# Reshaping a minibinder against a PqqD family chaperone

Our target was a PqqD family peptide modification chaperone from Actinomycetota, or possibly one domain of it: MTISADTVVGRADVVWRRTFDRVLVRVPGEGVVVELAGTAVALWDRVEQPCRFDDLCAELAGRHGADLGTVTADVAAAVGELTAGGVLDGG

We started from this 86-residue minibinder: KKVFFEHLRVSIEELEEVIEEVIEEFGLEDKVEEALKKVKEAKEEAEKTEETVRVELYLEEPDGGLLVIVIRLRDGTAEIDVIYFN

Predicted structure:
């Protein structure tokens, strides 16, 4: 999955519910629920307002005190998976 | 597309009765025995630890509705999120 820096990442039009420290998402037409935990919840929370990919990565790297290059690779993988699953828009 | 959501806080002693009632409200009586087995195992685990014990029950209706019951056990109390995806 290749994501350019200026790609806007946001939430897809899905049914979801936060439950304790997790987020459950049901994608229209799917029989299964996607469960978001840990850093995936942080990502989900950040894109409540649509966000450029590069800004998303910089914010998450800063928040966690982590190397930007490493965070960018991890966020790209996560956004790719969640977009393919219909949870996010972008990419 | 609808999500039903209800949060309950009950004593651990009331937990099995409440879970059974919730499952029956969604017409899933045939799944009660399996669900209560998981709840009883979680209650036994909660007696052995000071950490929160978490149980997730996924109960699918024949027509595609999905009842999800998320339970957190701590300090003699159960917090329950009842979530229904239609």

The site lay across the target's strands and adjoining loops, where hydrophobic Val15, Phe20, Leu24 and Val33 sat among polar Thr19 and the charged Arg17, Arg22 and Arg26. The binder faced it with four strands. Every structure and binding effect here was computed rather than measured. Each trial mutated the best sequence so far, which we'll call the working design.

## Leu66→Ala/Glu79→Arg

With Leu66→Ala/Glu79→Arg, the binder was predicted to bind far less readily. Leu66, on strand 3, had rested against target Val33, and Glu79, on strand 4, against target Phe20. No reliable binding arrangement emerged, and we could not apportion blame between the shortened side chain and the reversed charge.

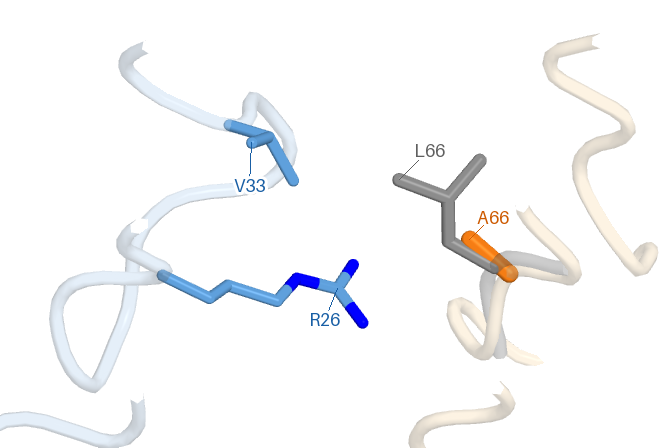
Leu66→Ala overlaid on the earlier pose, with the old side chain gray, the new one orange, and target Arg26 and Val33 blue. Dashes in these pictures mark polar contacts in a single prediction; the text counts only contacts that most of the models share.

## Arg54→Lys

Put simply, Arg54→Lys left the modelled binder sticking about as before. This strand 2 position stayed positive beside target Arg22, so any repulsion presumably remained, although its packing against that arginine disappeared. We kept Arg54.

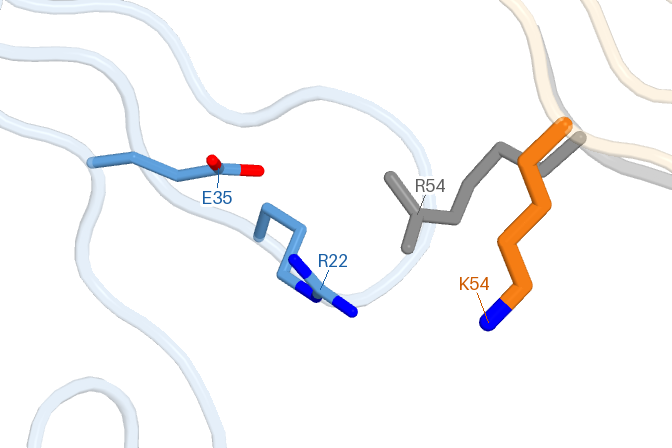
Arg54→Lys with target Arg22 and Glu35.

## Glu79→Ile

For Glu79→Ile, the direction of predicted binding was downward. Isoleucine still met target Phe20, as glutamate had, but binder His7 lost touch with that ring. That loss may have outweighed any benefit from a greasier side chain, and Glu79 stayed.

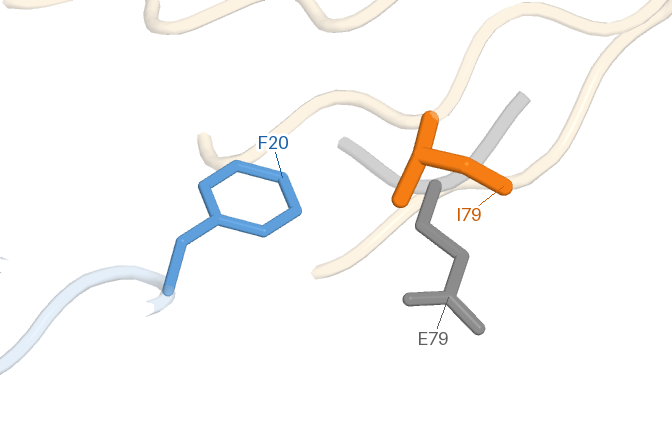
Glu79→Ile with target Phe20.

## Phe85→Tyr

Predicted binding by the Phe85→Tyr variant trailed far behind the working design's. On strand 4, Phe85 had nestled among target Val15, Leu24, Arg26 and Val33, with a backbone hydrogen bond to Arg26. The variant could not be placed with confidence, perhaps because this largely nonpolar niche had no room or partner for a hydroxyl.

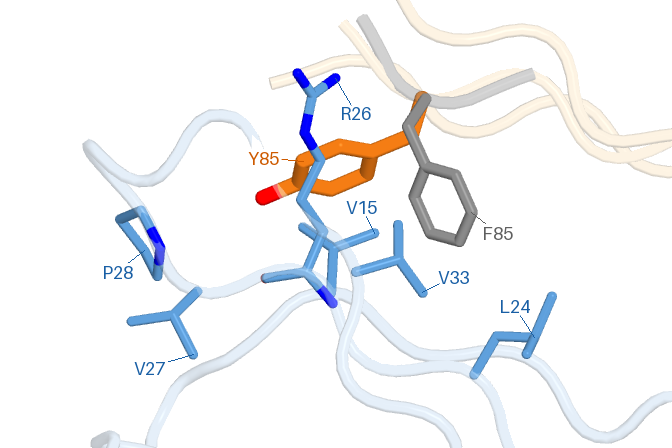
Phe85→Tyr overlaid on the earlier pose, with target Val15, Leu24, Arg26 and Val33.

## Val70→Ile

The bottom line on Val70→Ile was essentially unaffected binding in the prediction. Both side chains reached from strand 3 to target Phe20, and the extra carbon found no new partner. We stayed with valine.

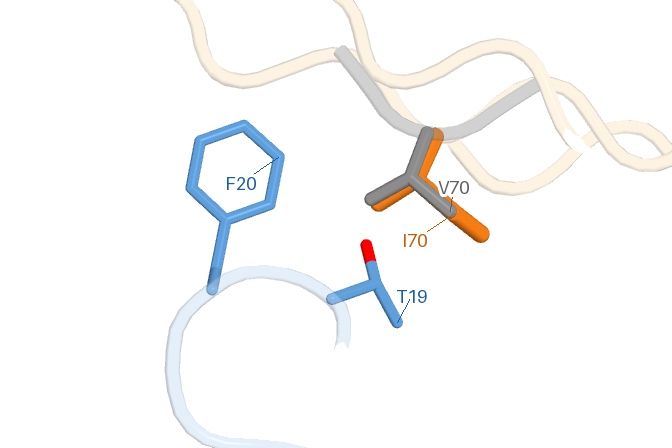
Val70→Ile with target Thr19 and Phe20.

## Val70→Pro/Arg72→Gln

Carrying Val70→Pro/Arg72→Gln, the binder was expected to bind much as before. Both positions still touched target Phe20, proline added target Thr19, and binder Lys1 gained a salt bridge to target Asp13. Meanwhile, binder Asp81 and Phe85 lost packing against target Thr19 and Leu24, respectively. Gains and losses may have cancelled, and the pair was not kept.

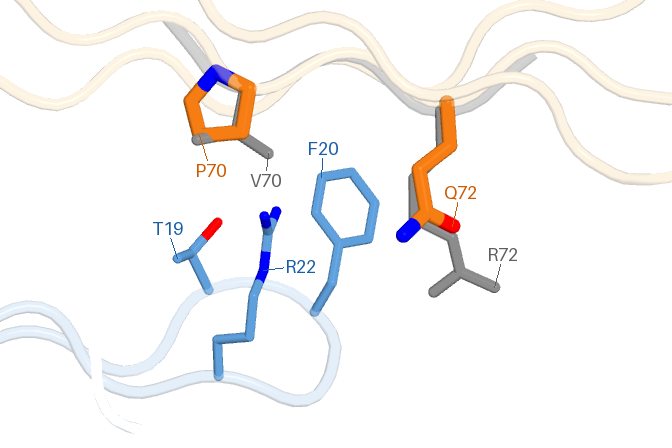
Val70→Pro/Arg72→Gln with target Thr19, Phe20 and Arg22.

## Leu66→Ile

In plain terms, Leu66→Ile made the modelled binder stick more tightly. Leucine had touched only target Val33, whereas isoleucine also reached Arg26 and Val32. Branching closer to the backbone probably fitted this patch better, and it generally suits a strand. This became the working design.

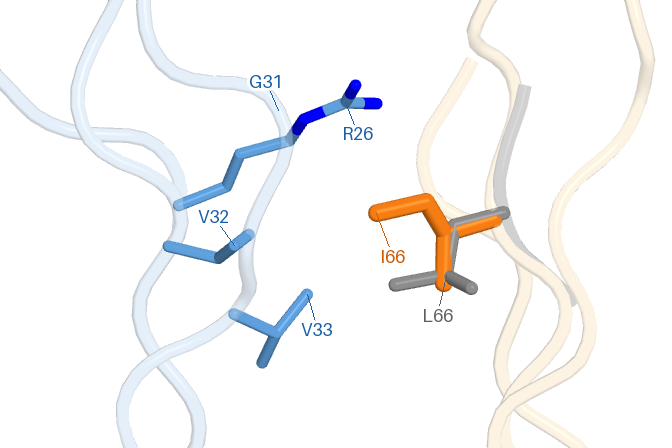
Leu66→Ile with target Arg26, Gly31, Val32 and Val33.

## Val70→Leu

Val70→Leu sent predicted binding downward. Leucine kept target Phe20 and added Thr19, while binder Arg72 gained a salt bridge to target Asp21 and binder Asp81 a hydrogen bond to the Phe20 backbone. But binder His7 again came away from Phe20, suggesting that the bulkier residue disturbed the ring's surroundings.

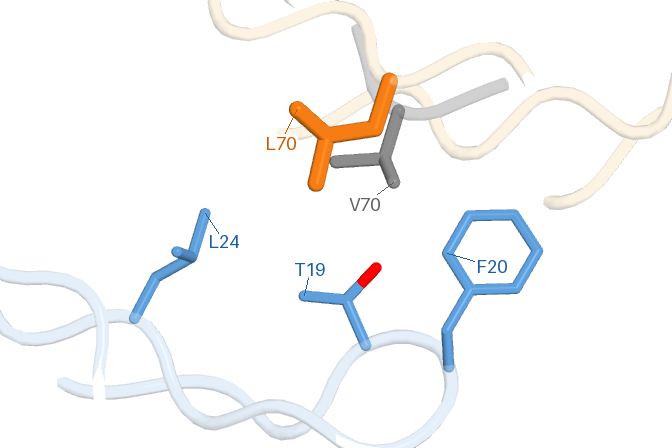
Val70→Leu with target Thr19, Phe20 and Leu24.

## Arg72→Phe/Glu79→Tyr

Computed binding by the Arg72→Phe/Glu79→Tyr variant fell far short of the working design's. Both original residues had leaned on target Phe20. The added rings may have crowded it, but without a trustworthy model of the complex, the cause remained open.

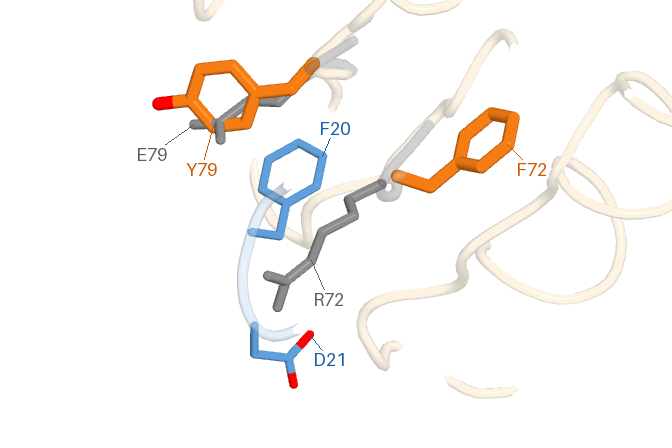
Arg72→Phe/Glu79→Tyr overlaid on the earlier pose, with target Phe20 and Asp21.

## Asp81→Glu

The verdict on Asp81→Glu was little change in predicted binding. The longer acid, on strand 4, preserved the hydrogen bond to target Thr19 and added one to the backbone of target Phe20. However, both it and binder Ile83 stopped packing against Thr19, possibly an even trade. Aspartate stayed.

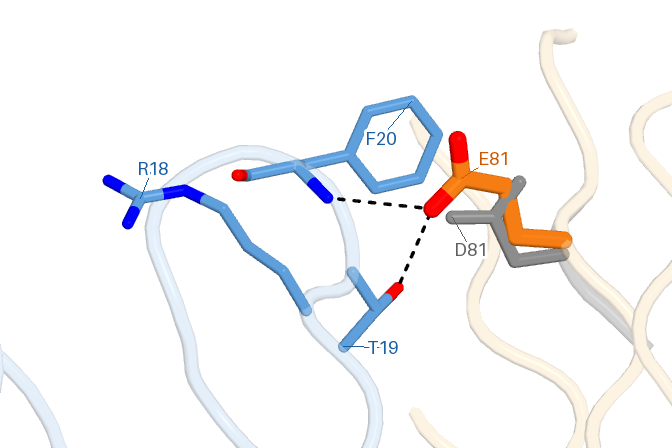
Asp81→Glu with target Arg18, Thr19 and Phe20.

## Val70→Pro

Given Val70→Pro alone, the binder was predicted to bind more readily. Proline added target Thr19 to the existing Phe20 contact, as leucine had, but left binder His7 against the ring. Binder Tyr58 gained a hydrogen bond to the backbone of target Val33, Arg72 paired with target Asp21, and Ile83 reached target Leu24, although Phe85 lost its backbone bond to target Arg26.

The benefit may therefore have come from the whole sheet settling differently. The earlier proline trial had contained Gln72 and Leu66, so either could have masked it. Pro70 now joined Ile66 in the working design.

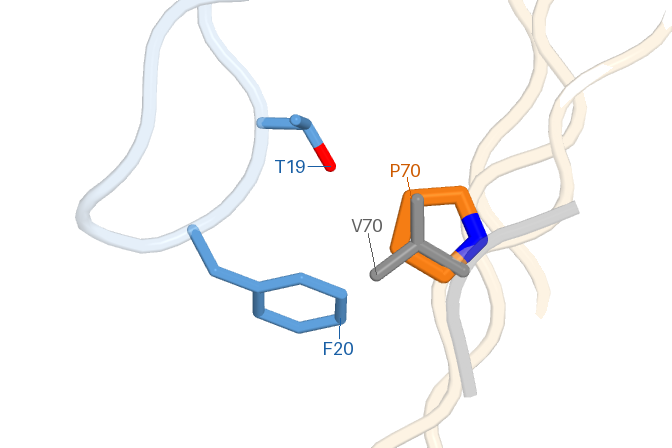
Val70→Pro with target Thr19 and Phe20.

## Lys1→Asp/Ile83→Val

Simply put, Lys1→Asp/Ile83→Val tightened the predicted grip. Position 1 had only grazed target Val15 and now brushed Pro28 too. Valine kept target Arg17 and Leu24 but gave up Thr19. These contacts did not explain the gain, and neither mutation was tested alone. Both were carried forward.

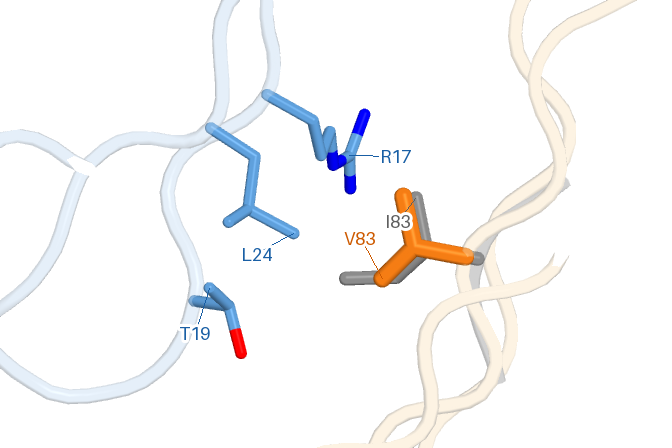
Ile83→Val with target Arg17, Thr19 and Leu24.

## Ile66→Thr

With Ile66→Thr, computed binding moved downward. Threonine held on to target Val33 but lost Arg26 and Val32. Since it branches just where isoleucine does, branching alone seemed insufficient, and this patch probably needed nonpolar bulk as well.

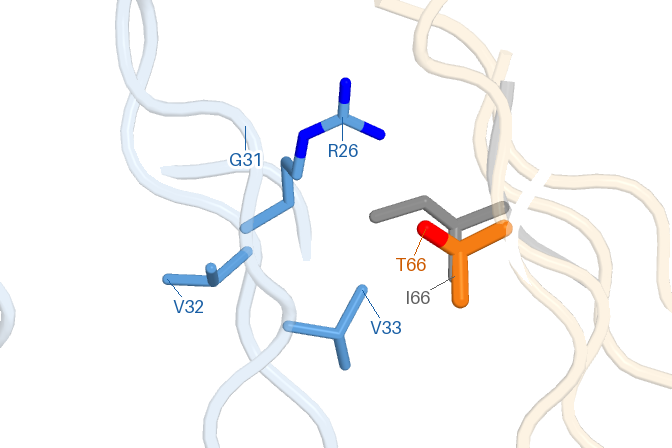
Ile66→Thr with target Arg26, Gly31, Val32 and Val33.

## Lys2→His

Predicted binding by the Lys2→His variant resembled that of the working design. Either residue merely skimmed target Val15 from strand 1, so there was apparently little to gain or lose. Lysine remained.

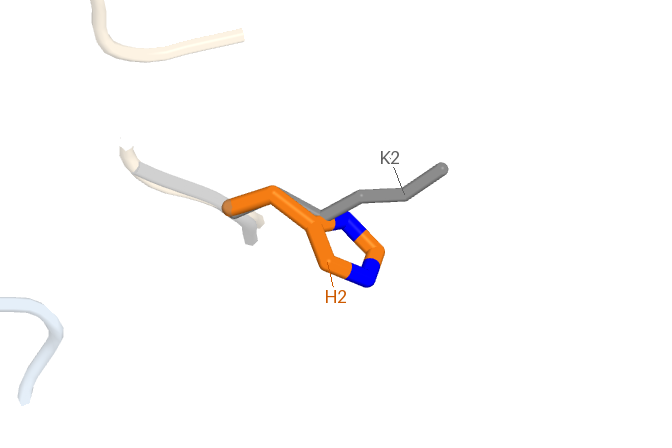
Lys2→His, with no target residue near enough to be drawn.

## Asp81→Glu on the updated design

The bottom line on Asp81→Glu this time was poorer predicted binding. Glutamate again bonded to the backbone of target Phe20, but now the hydrogen bond to target Thr19 vanished, as did binder His7's contact with Phe20. The mutations adopted since the earlier attempt had apparently left the interface less tolerant of a longer acid.

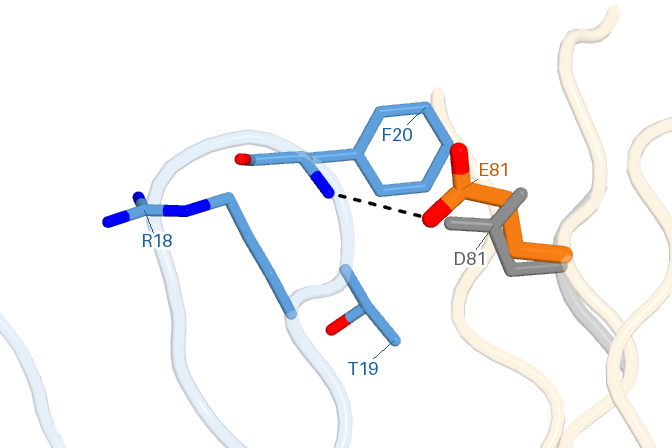
Asp81→Glu with target Arg18, Thr19 and Phe20.

## Asp63→Glu/Arg72→Leu

Bearing Asp63→Glu/Arg72→Leu, the binder was expected to bind about as before. Loop position 63 had no lasting target contact in either form. Leucine kept target Phe20, shedding both the salt bridge to target Asp21 and the like charge beside target Arg22, while binder Arg54 paired with target Glu35. These changes may have balanced, and the working design stood.

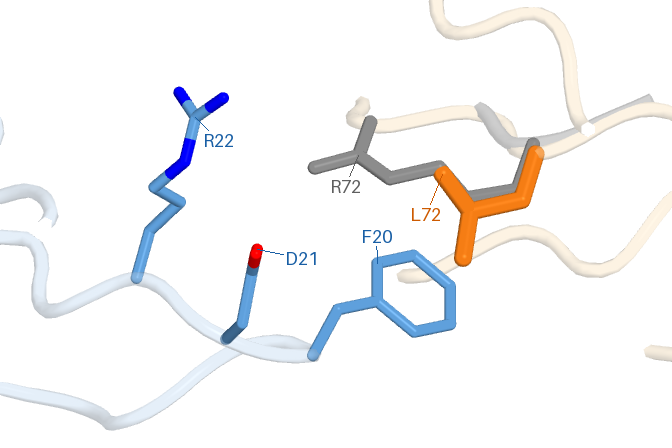
Arg72→Leu with target Phe20, Asp21 and Arg22.

## Lys1→Asp/Leu66→Ile/Val70→Pro/Ile83→Val

The best design overall carried these four mutations, had a confidently modelled interface, and was predicted to bind far better than the start: DKVFFEHLRVSIEELEEVIEEVIEEFGLEDKVEEALKKVKEAKEEAEKTEETVRVELYLEEPDGGILVIPIRLRDGTAEIDVVYFN

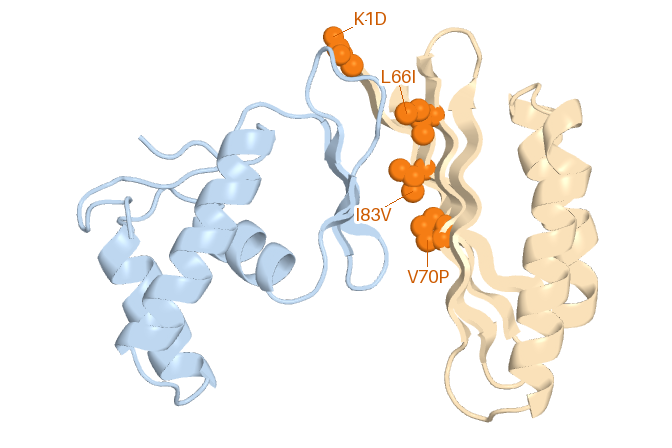
The whole final complex, with the target pale blue, the binder pale orange, and side chains that differ from the start as orange spheres.

So what did this target want? At the patch around its Leu24, Arg26 and Val33, the predictions favored nonpolar binder residues of particular shapes: phenylalanine at 85 and isoleucine at 66, accompanied by Val68, Val83 and a hydrogen bond from Tyr58. Binder Val3 and Phe5 covered target Val15 and Arg17. Around target Thr19 and Phe20, the favored arrangement had proline at 70, the short hydrogen-bonding aspartate at 81, and His7, Arg72 and Glu79 against the ring, although the charge at 72 appeared dispensable. Asp1 and Val83 earned support only as a pair.

The predictions argued against hydroxyl-bearing replacements at 66 and 85, leucine at 70, isoleucine at 79, alanine at 66 combined with arginine at 79, and paired aromatics at 72 and 79. They also favored leaving binder His7 against target Phe20, since every variant seen to lose that contact was predicted to bind less well, even when it gained others.